User: The target is a bacterial UVR domain-containing protein: MESAIVDLREALRERLAIIHNEDSRRDEVKHIARLRAVSEKIDSLQAALPQPIDPRLKHYLERKSYDKALEYLEANCSGAL

The starting binder is a nanobody: QVQLQESGGGLVQAGGSLRLSCAASGITLRNNFVAWYRQTPGKQRERIAIILDDGHTDYVDSVKGRFTISRDDAKNTMYLQMNSLIPEDTAVYYCNLIRLTSGGAEYFWGRGTQVTVSS

Backbone model:
Amino acid sequence: MESAIVDLREALRERLAIIHNEDSRRDEVKHIARLRAVSEKIDSLQAALPQPIDPRLKHYLERKSYDKALEYLEANCSGAL
Amino acid sequence: QVQLQESGGGLVQAGGSLRLSCAASGITLRNNFVAWYRQTPGKQRERIAIILDDGHTDYVDSVKGRFTISRDDAKNTMYLQMNSLIPEDTAVYYCNLIRLTSGGAEYFWGRGTQVTVSS
């Protein structure tokens, strides 16, 4: 189940990259479509997370606090330290 | 029944400030994108600010540094703080909620509030 968490981290990184992409923002329809697609991916990956989910991560995801969720995953997903 | 209700518009001198509010009922702001649009007579509505479901914002160049969009999901209300207003900001301002759906998006609109900036 570690791969589901890694995939979620990557999807959150992808969303942030879309948000900051100036060329993407120029075409509002395509920009919203890209955000929809990555949001659907995040929803699917969240639903596939192995139980039990850490309550802090669960809280961040339920409230759409994606910066906090990504920070949590960066600190906890890739390092034993 | 989805309803978006703007308030806070009015007449203000150039250089002044206004704060617009938009209260939602029948739909939650949480999990949705929210935006402010404005329209001058004879022109199409222009999206001037958007705030995403996770709090990230974007603005058109003409309002960057002067306008701030925000959301309070607990009060189901969004805001637009408008500073350093200029006569070119005169328009009807609309709040907008964008609900992402499979294959598209749904847009919900307020009735609009007039902002008039005098020189």

Where is the site?

Model: It is mostly helical, with hydrophobic Ile19, Ile32 and Leu35 among charged residues such as Arg15, Arg25, Arg36, Arg63, Lys64 and Asp67. Numbering is sequential along each chain, with no antibody scheme. Every structure and outcome here is computed rather than measured.

User: Could F33H, D54G, G103S and A105T cost the binder some grip?

Model: Yes, the predicted grip loosens. Neither design docks reliably, so contacts cannot say why. The start remains the parent sequence, the best so far, on which swaps are made.

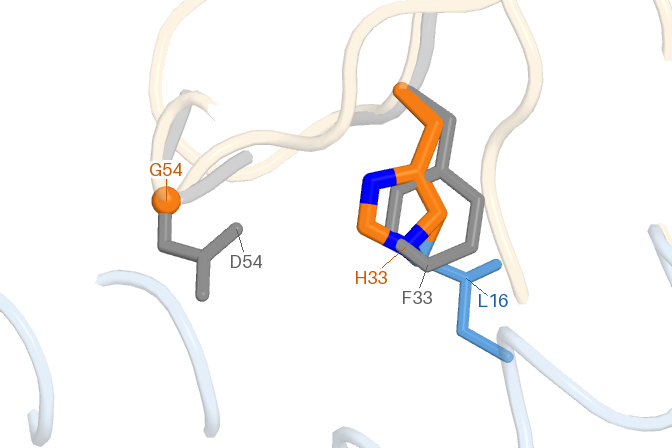
F33H and D54G near target Leu16, with the old binder overlaid on the new pose (old side chains gray, new orange, target blue). These views use one predicted model apiece and draw its polar contacts as dashes; the description keeps to bonds found in a majority of the models.

User: Rank G103W with A105T against the parent sequence.

Model: The variant is predicted to be far stronger, and both swaps are kept. A defined pose emerges in which CDR3's Thr105, larger than alanine, rests against target Arg36. Trp103 finds no lasting partner, though replacing glycine may stiffen the loop. Neither swap can take sole credit.

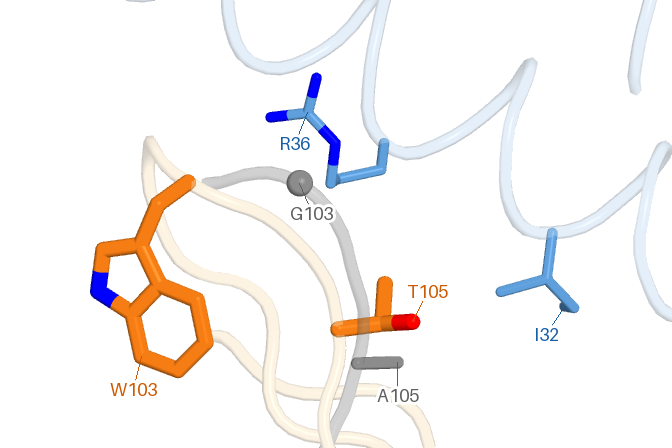
A105T and G103W with target Ile32 and Arg36.

User: Following H56F, how does the binder compare?

Model: It is predicted to bind far worse, so the swap is dropped. In CDR2, His56 lies against target Ile19 and Asp67 and hydrogen-bonds to the latter. Phenylalanine cannot make that bond, which may be why the pose becomes uncertain.

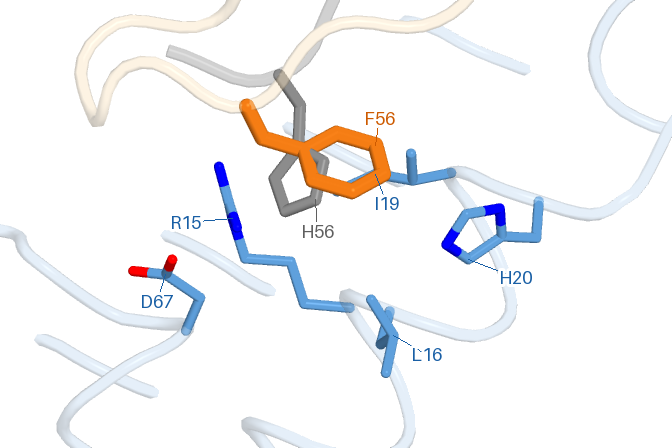
H56F with target Arg15, Ile19, His20 and Asp67.

User: Is the design with S102R and W103R a poorer binder?

Model: No, it is modelled as equivalent, and the parent sequence stays. In CDR3, Ser102 only grazes target Arg36 and Glu40, whereas Arg102 leans on Glu40 and makes a backbone hydrogen bond with Arg36. Arg103 brushes Arg36 too, but these additions bring no net gain.

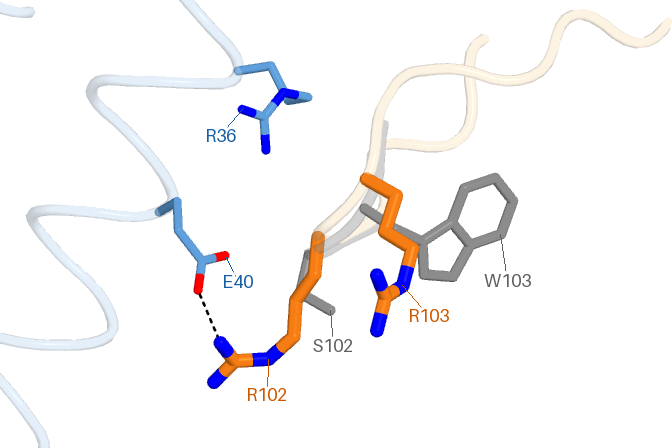
S102R and W103R with target Arg36 and Glu40.

User: Does W103R alone favour or disfavour binding?

Model: It does neither in the prediction, and Trp103 stays. Neither side chain holds a target contact, which probably explains the tolerance for such different chemistry.

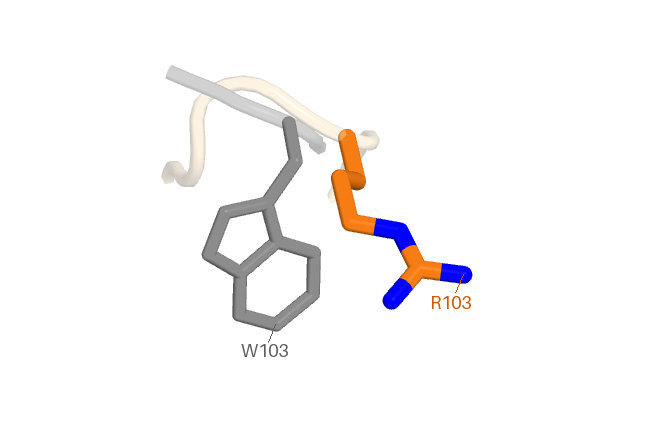
W103R, with no target residue close enough to draw.

User: How does D53R compare with the parent sequence in affinity?

Model: Its predicted affinity falls far short, and it is discarded. CDR2's Asp53 forms salt bridges with target Arg15 and Lys64. Arginine likely turns that attraction into repulsion, and no dependable pose remains.

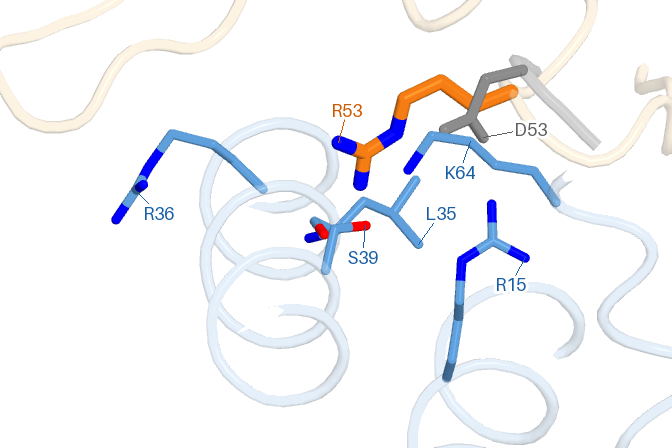
D53R overlaid on the earlier pose, with target Arg15, Leu35 and Lys64.

User: Could D53S, I98N, T105G and Y107E weaken the grip?

Model: Yes, the modelled grip loosens greatly, and none is kept. Serine lacks the charge behind Asp53's salt bridges. In the parent sequence's CDR3, Ile98 meets target Ile32, Tyr107 skims it and Thr105 meets Arg36, contacts that smaller or more polar residues could weaken. The variant has no settled pose, and the blame cannot be divided.

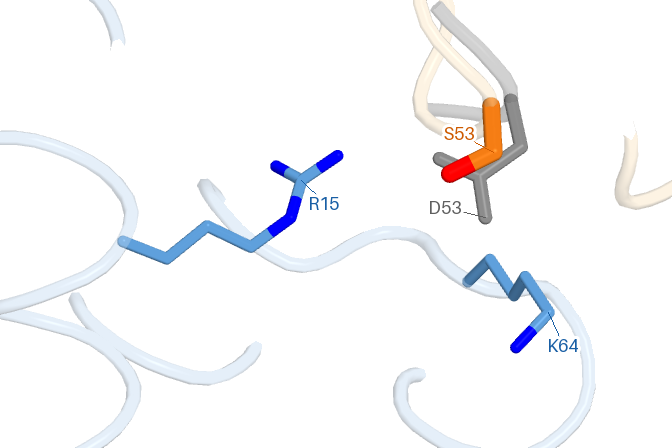
D53S overlaid on the earlier pose, with target Arg15 and Lys64.

User: Rank the design with L29F, N31G, L100F and W103R against the parent sequence.

Model: The variant appears stronger in the prediction, and all four carry forward. In CDR3, Leu100 reaches only target Arg36, while Phe100 also covers Ile32 and Leu35. Burying that hydrophobic patch plausibly helps, though the swap is not isolated.

Arg103 just brushes target Arg36. In CDR1, position 29 still has no steady partner, and Gly31 keeps little of Asn31's contact with target Lys64. Binder Leu52 and Thr105 lose their packing against Leu35 and Arg36, respectively.

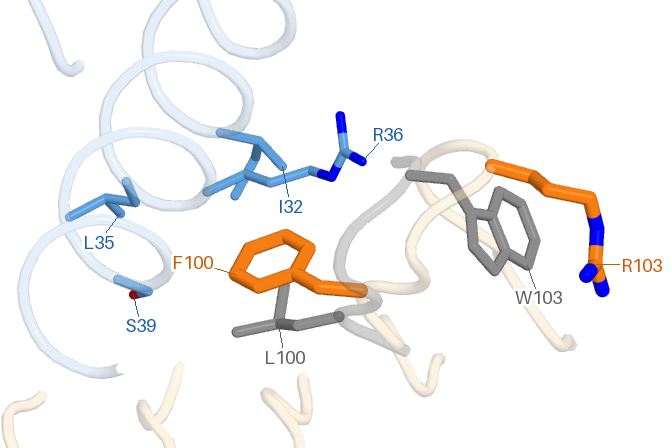
L100F and W103R with target Ile32, Leu35, Arg36 and Ser39.

User: Following F33L, D53T, D58Y and F100Y, how does binding compare?

Model: It is predicted to be far worse, so the parent sequence stands. The swaps remove CDR2 acids that pair with target Arg15, Lys64 and Arg25, and alter both rings covering Ile32 and Leu35. Either change might explain why the variant cannot be placed reliably.

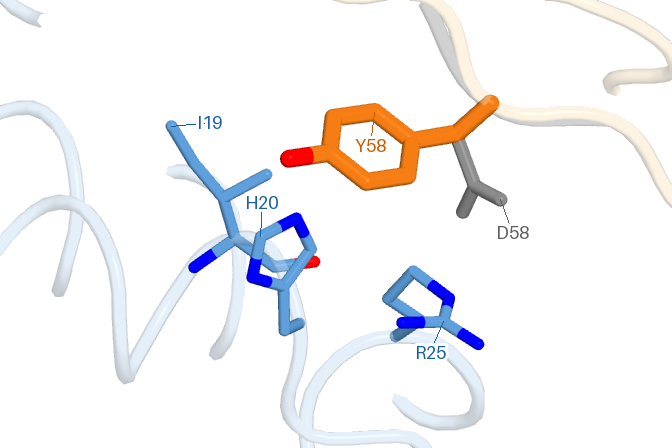
D58Y overlaid on the earlier pose, with target Ile19, His20 and Arg25.

User: Is the S102R design a poorer binder?

Model: No, it is predicted to be equivalent, and Ser102 stays. Both residues make a backbone hydrogen bond with target Arg36, suggesting the side chain matters little. Binder Asp54 gains packing against Arg15 without evident benefit.

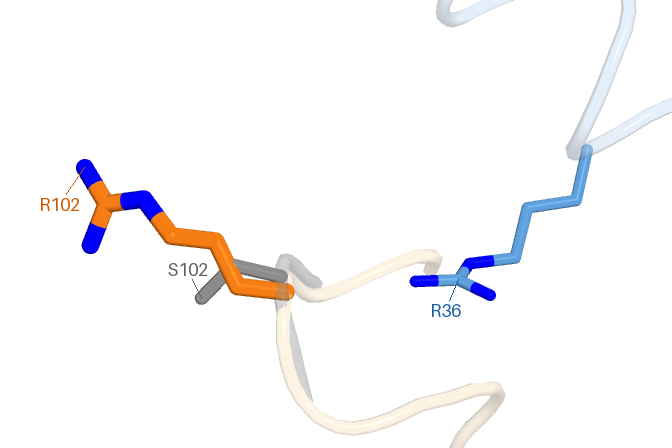
S102R with target Arg36.

User: Comment on whether D58N with T101D favours binding.

Model: The pair disfavours predicted binding and is dropped. Asn58 still touches target Arg25 but loses Asp58's salt bridge, a plausible cost. CDR3's Asp101 keeps threonine's backbone hydrogen bond with target Arg36, yet binder Ser102 loses its own, and Phe33 parts from target Ile32. Either swap could contribute.

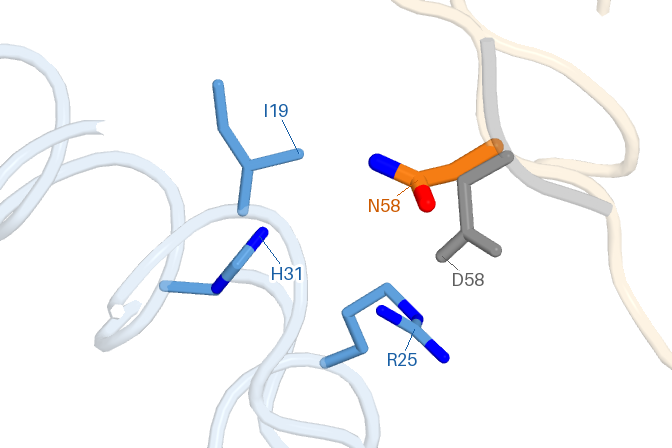
D58N with target Ile19, Arg25 and His31.

User: How does affinity compare after D54E, H56F, T57A and F100L?

Model: The computed affinity falls far short, so none is adopted. In the parent sequence, Asp54 pairs with target Arg15, His56 bonds to Asp67 and Phe100 covers the hydrophobic patch, while Thr57 has no steady partner. The variant's pose is uncertain. H56F, already damaging alone, may suffice to explain this.

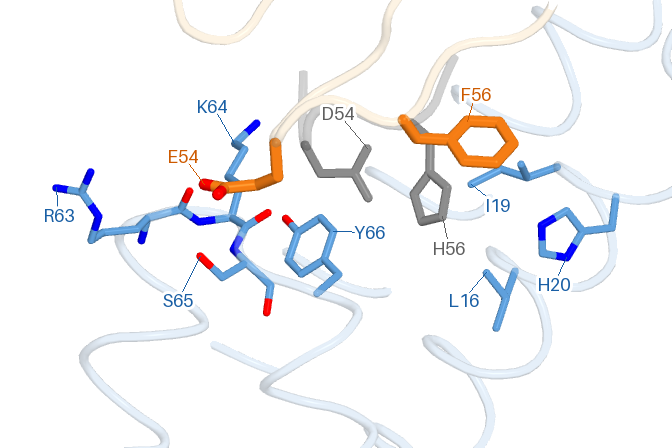
D54E and H56F overlaid on the earlier pose, with target Ile19, His20, Lys64 and Tyr66.

User: Could T57I cost the binder some grip?

Model: No, the predicted grip tightens, and Ile57 joins the parent sequence. Neither residue keeps a target contact, but its CDR2 neighbours Leu52 and Asp54 gain packing against target Leu35 and Arg15, respectively. The effect may be indirect, through the loop's shape.

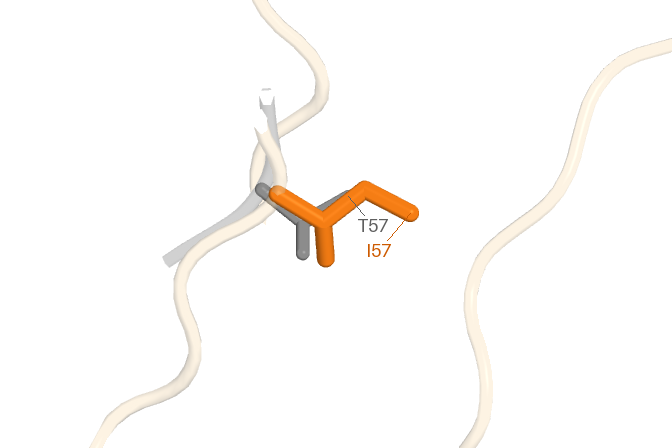
T57I, with no target residue close enough to draw.

User: Rank the design with G31N, F33P, I57A and F100L against the parent sequence.

Model: The parent sequence is predicted to bind far more strongly, and it stays. The variant gives up Ile57 and both rings over target Ile32 and Leu35, and has no clear pose. Proline may also distort CDR1, where Gly31 only skims target Lys64. The individual effects are unresolved.

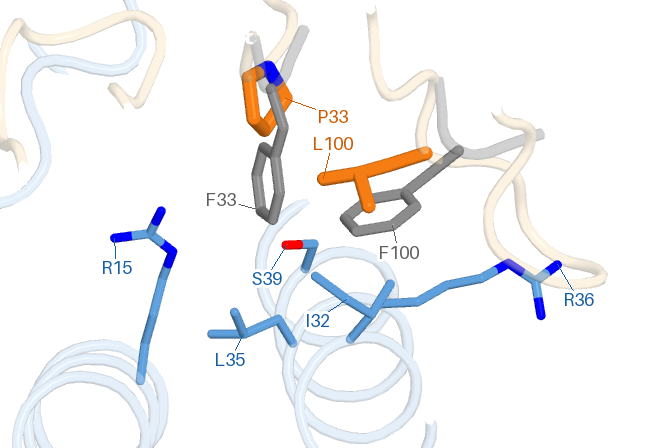
F100L and F33P overlaid on the earlier pose, with target Ile32, Leu35 and Arg36.

User: Following D54E, I98A, F100Y and S102I, how does the binder compare?

Model: It is expected to bind far worse and is set aside. With no trustworthy pose, reasons are tentative. Glutamate may overreach Asp54's pairing with target Arg15, alanine shortens Ile98's reach to Ile32, and tyrosine brings a hydroxyl to the hydrophobic patch. Isoleucine could disturb Ser102's backbone bond with Arg36.

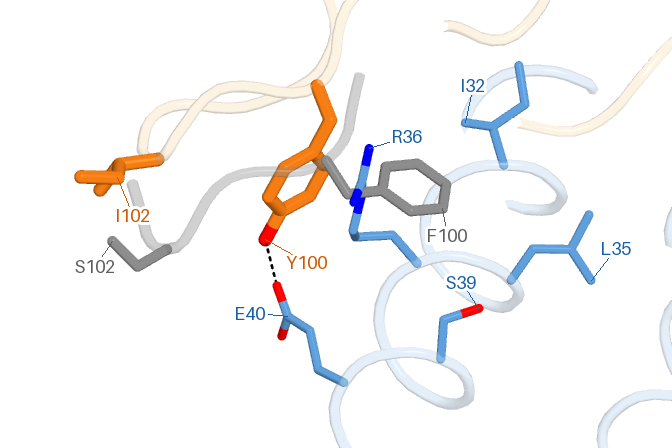
F100Y and S102I with target Ile32, Leu35, Arg36 and Glu40.

User: Is the R30W design a poorer binder?

Model: No, it is a better binder in the prediction, and the swap is kept. CDR1's Arg30 sits near target Arg63, positive against positive, whereas Trp30 lies against that residue. The gain probably comes from relieving repulsion and offering arginine an aromatic face.

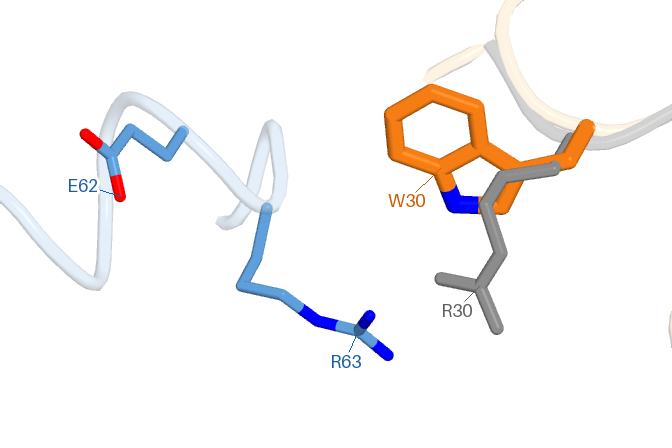
R30W with target Glu62 and Arg63.

User: Which design is best overall?

Model: The one carrying L29F, R30W, N31G, T57I, L100F, G103R and A105T, with a confidently modelled interface and far better predicted binding than the start: QVQLQESGGGLVQAGGSLRLSCAASGITFWGNFVAWYRQTPGKQRERIAIILDDGHIDYVDSVKGRFTISRDDAKNTMYLQMNSLIPEDTAVYYCNLIRFTSRGTEYFWGRGTQVTVSS

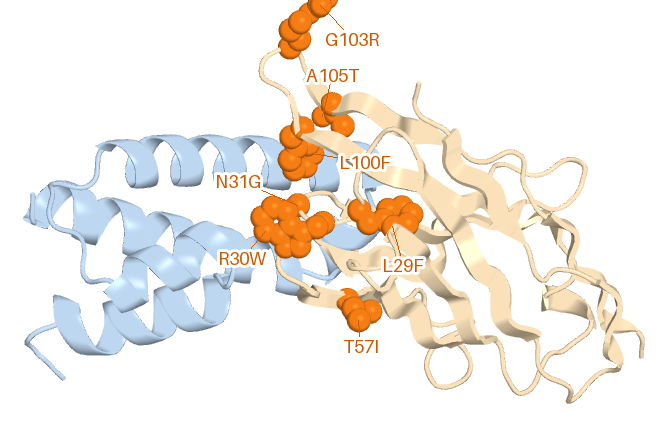
The final complex, target pale blue and binder pale orange, with side chains that differ from the start as orange spheres.

User: What does this target want from a binder?

Model: The predictions favour acids facing its basic residues: binder Asp53 at Arg15 and Lys64, Asp54 at Arg15, and Asp58 at Arg25. They also favour a hydrogen-bonding His56 at target Asp67, an aromatic Trp30 at Arg63, and isoleucine over threonine at binder position 57.

Hydrophobic binder residues Phe33, Leu52, Ile98 and Phe100 cover target Ile19, Ile32 and Leu35. Framework Tyr37 and Arg47 hold target Glu28, and binder positions 101 and 102 make backbone hydrogen bonds with Arg36. Positions 102 and 103 tolerate arginine.

The predictions argue against arginine at binder positions 30 and 53, and phenylalanine at 56. Less certainly, since those swaps come in groups, they discourage neutralising Asp58 or replacing Phe33, Ile98 or Phe100.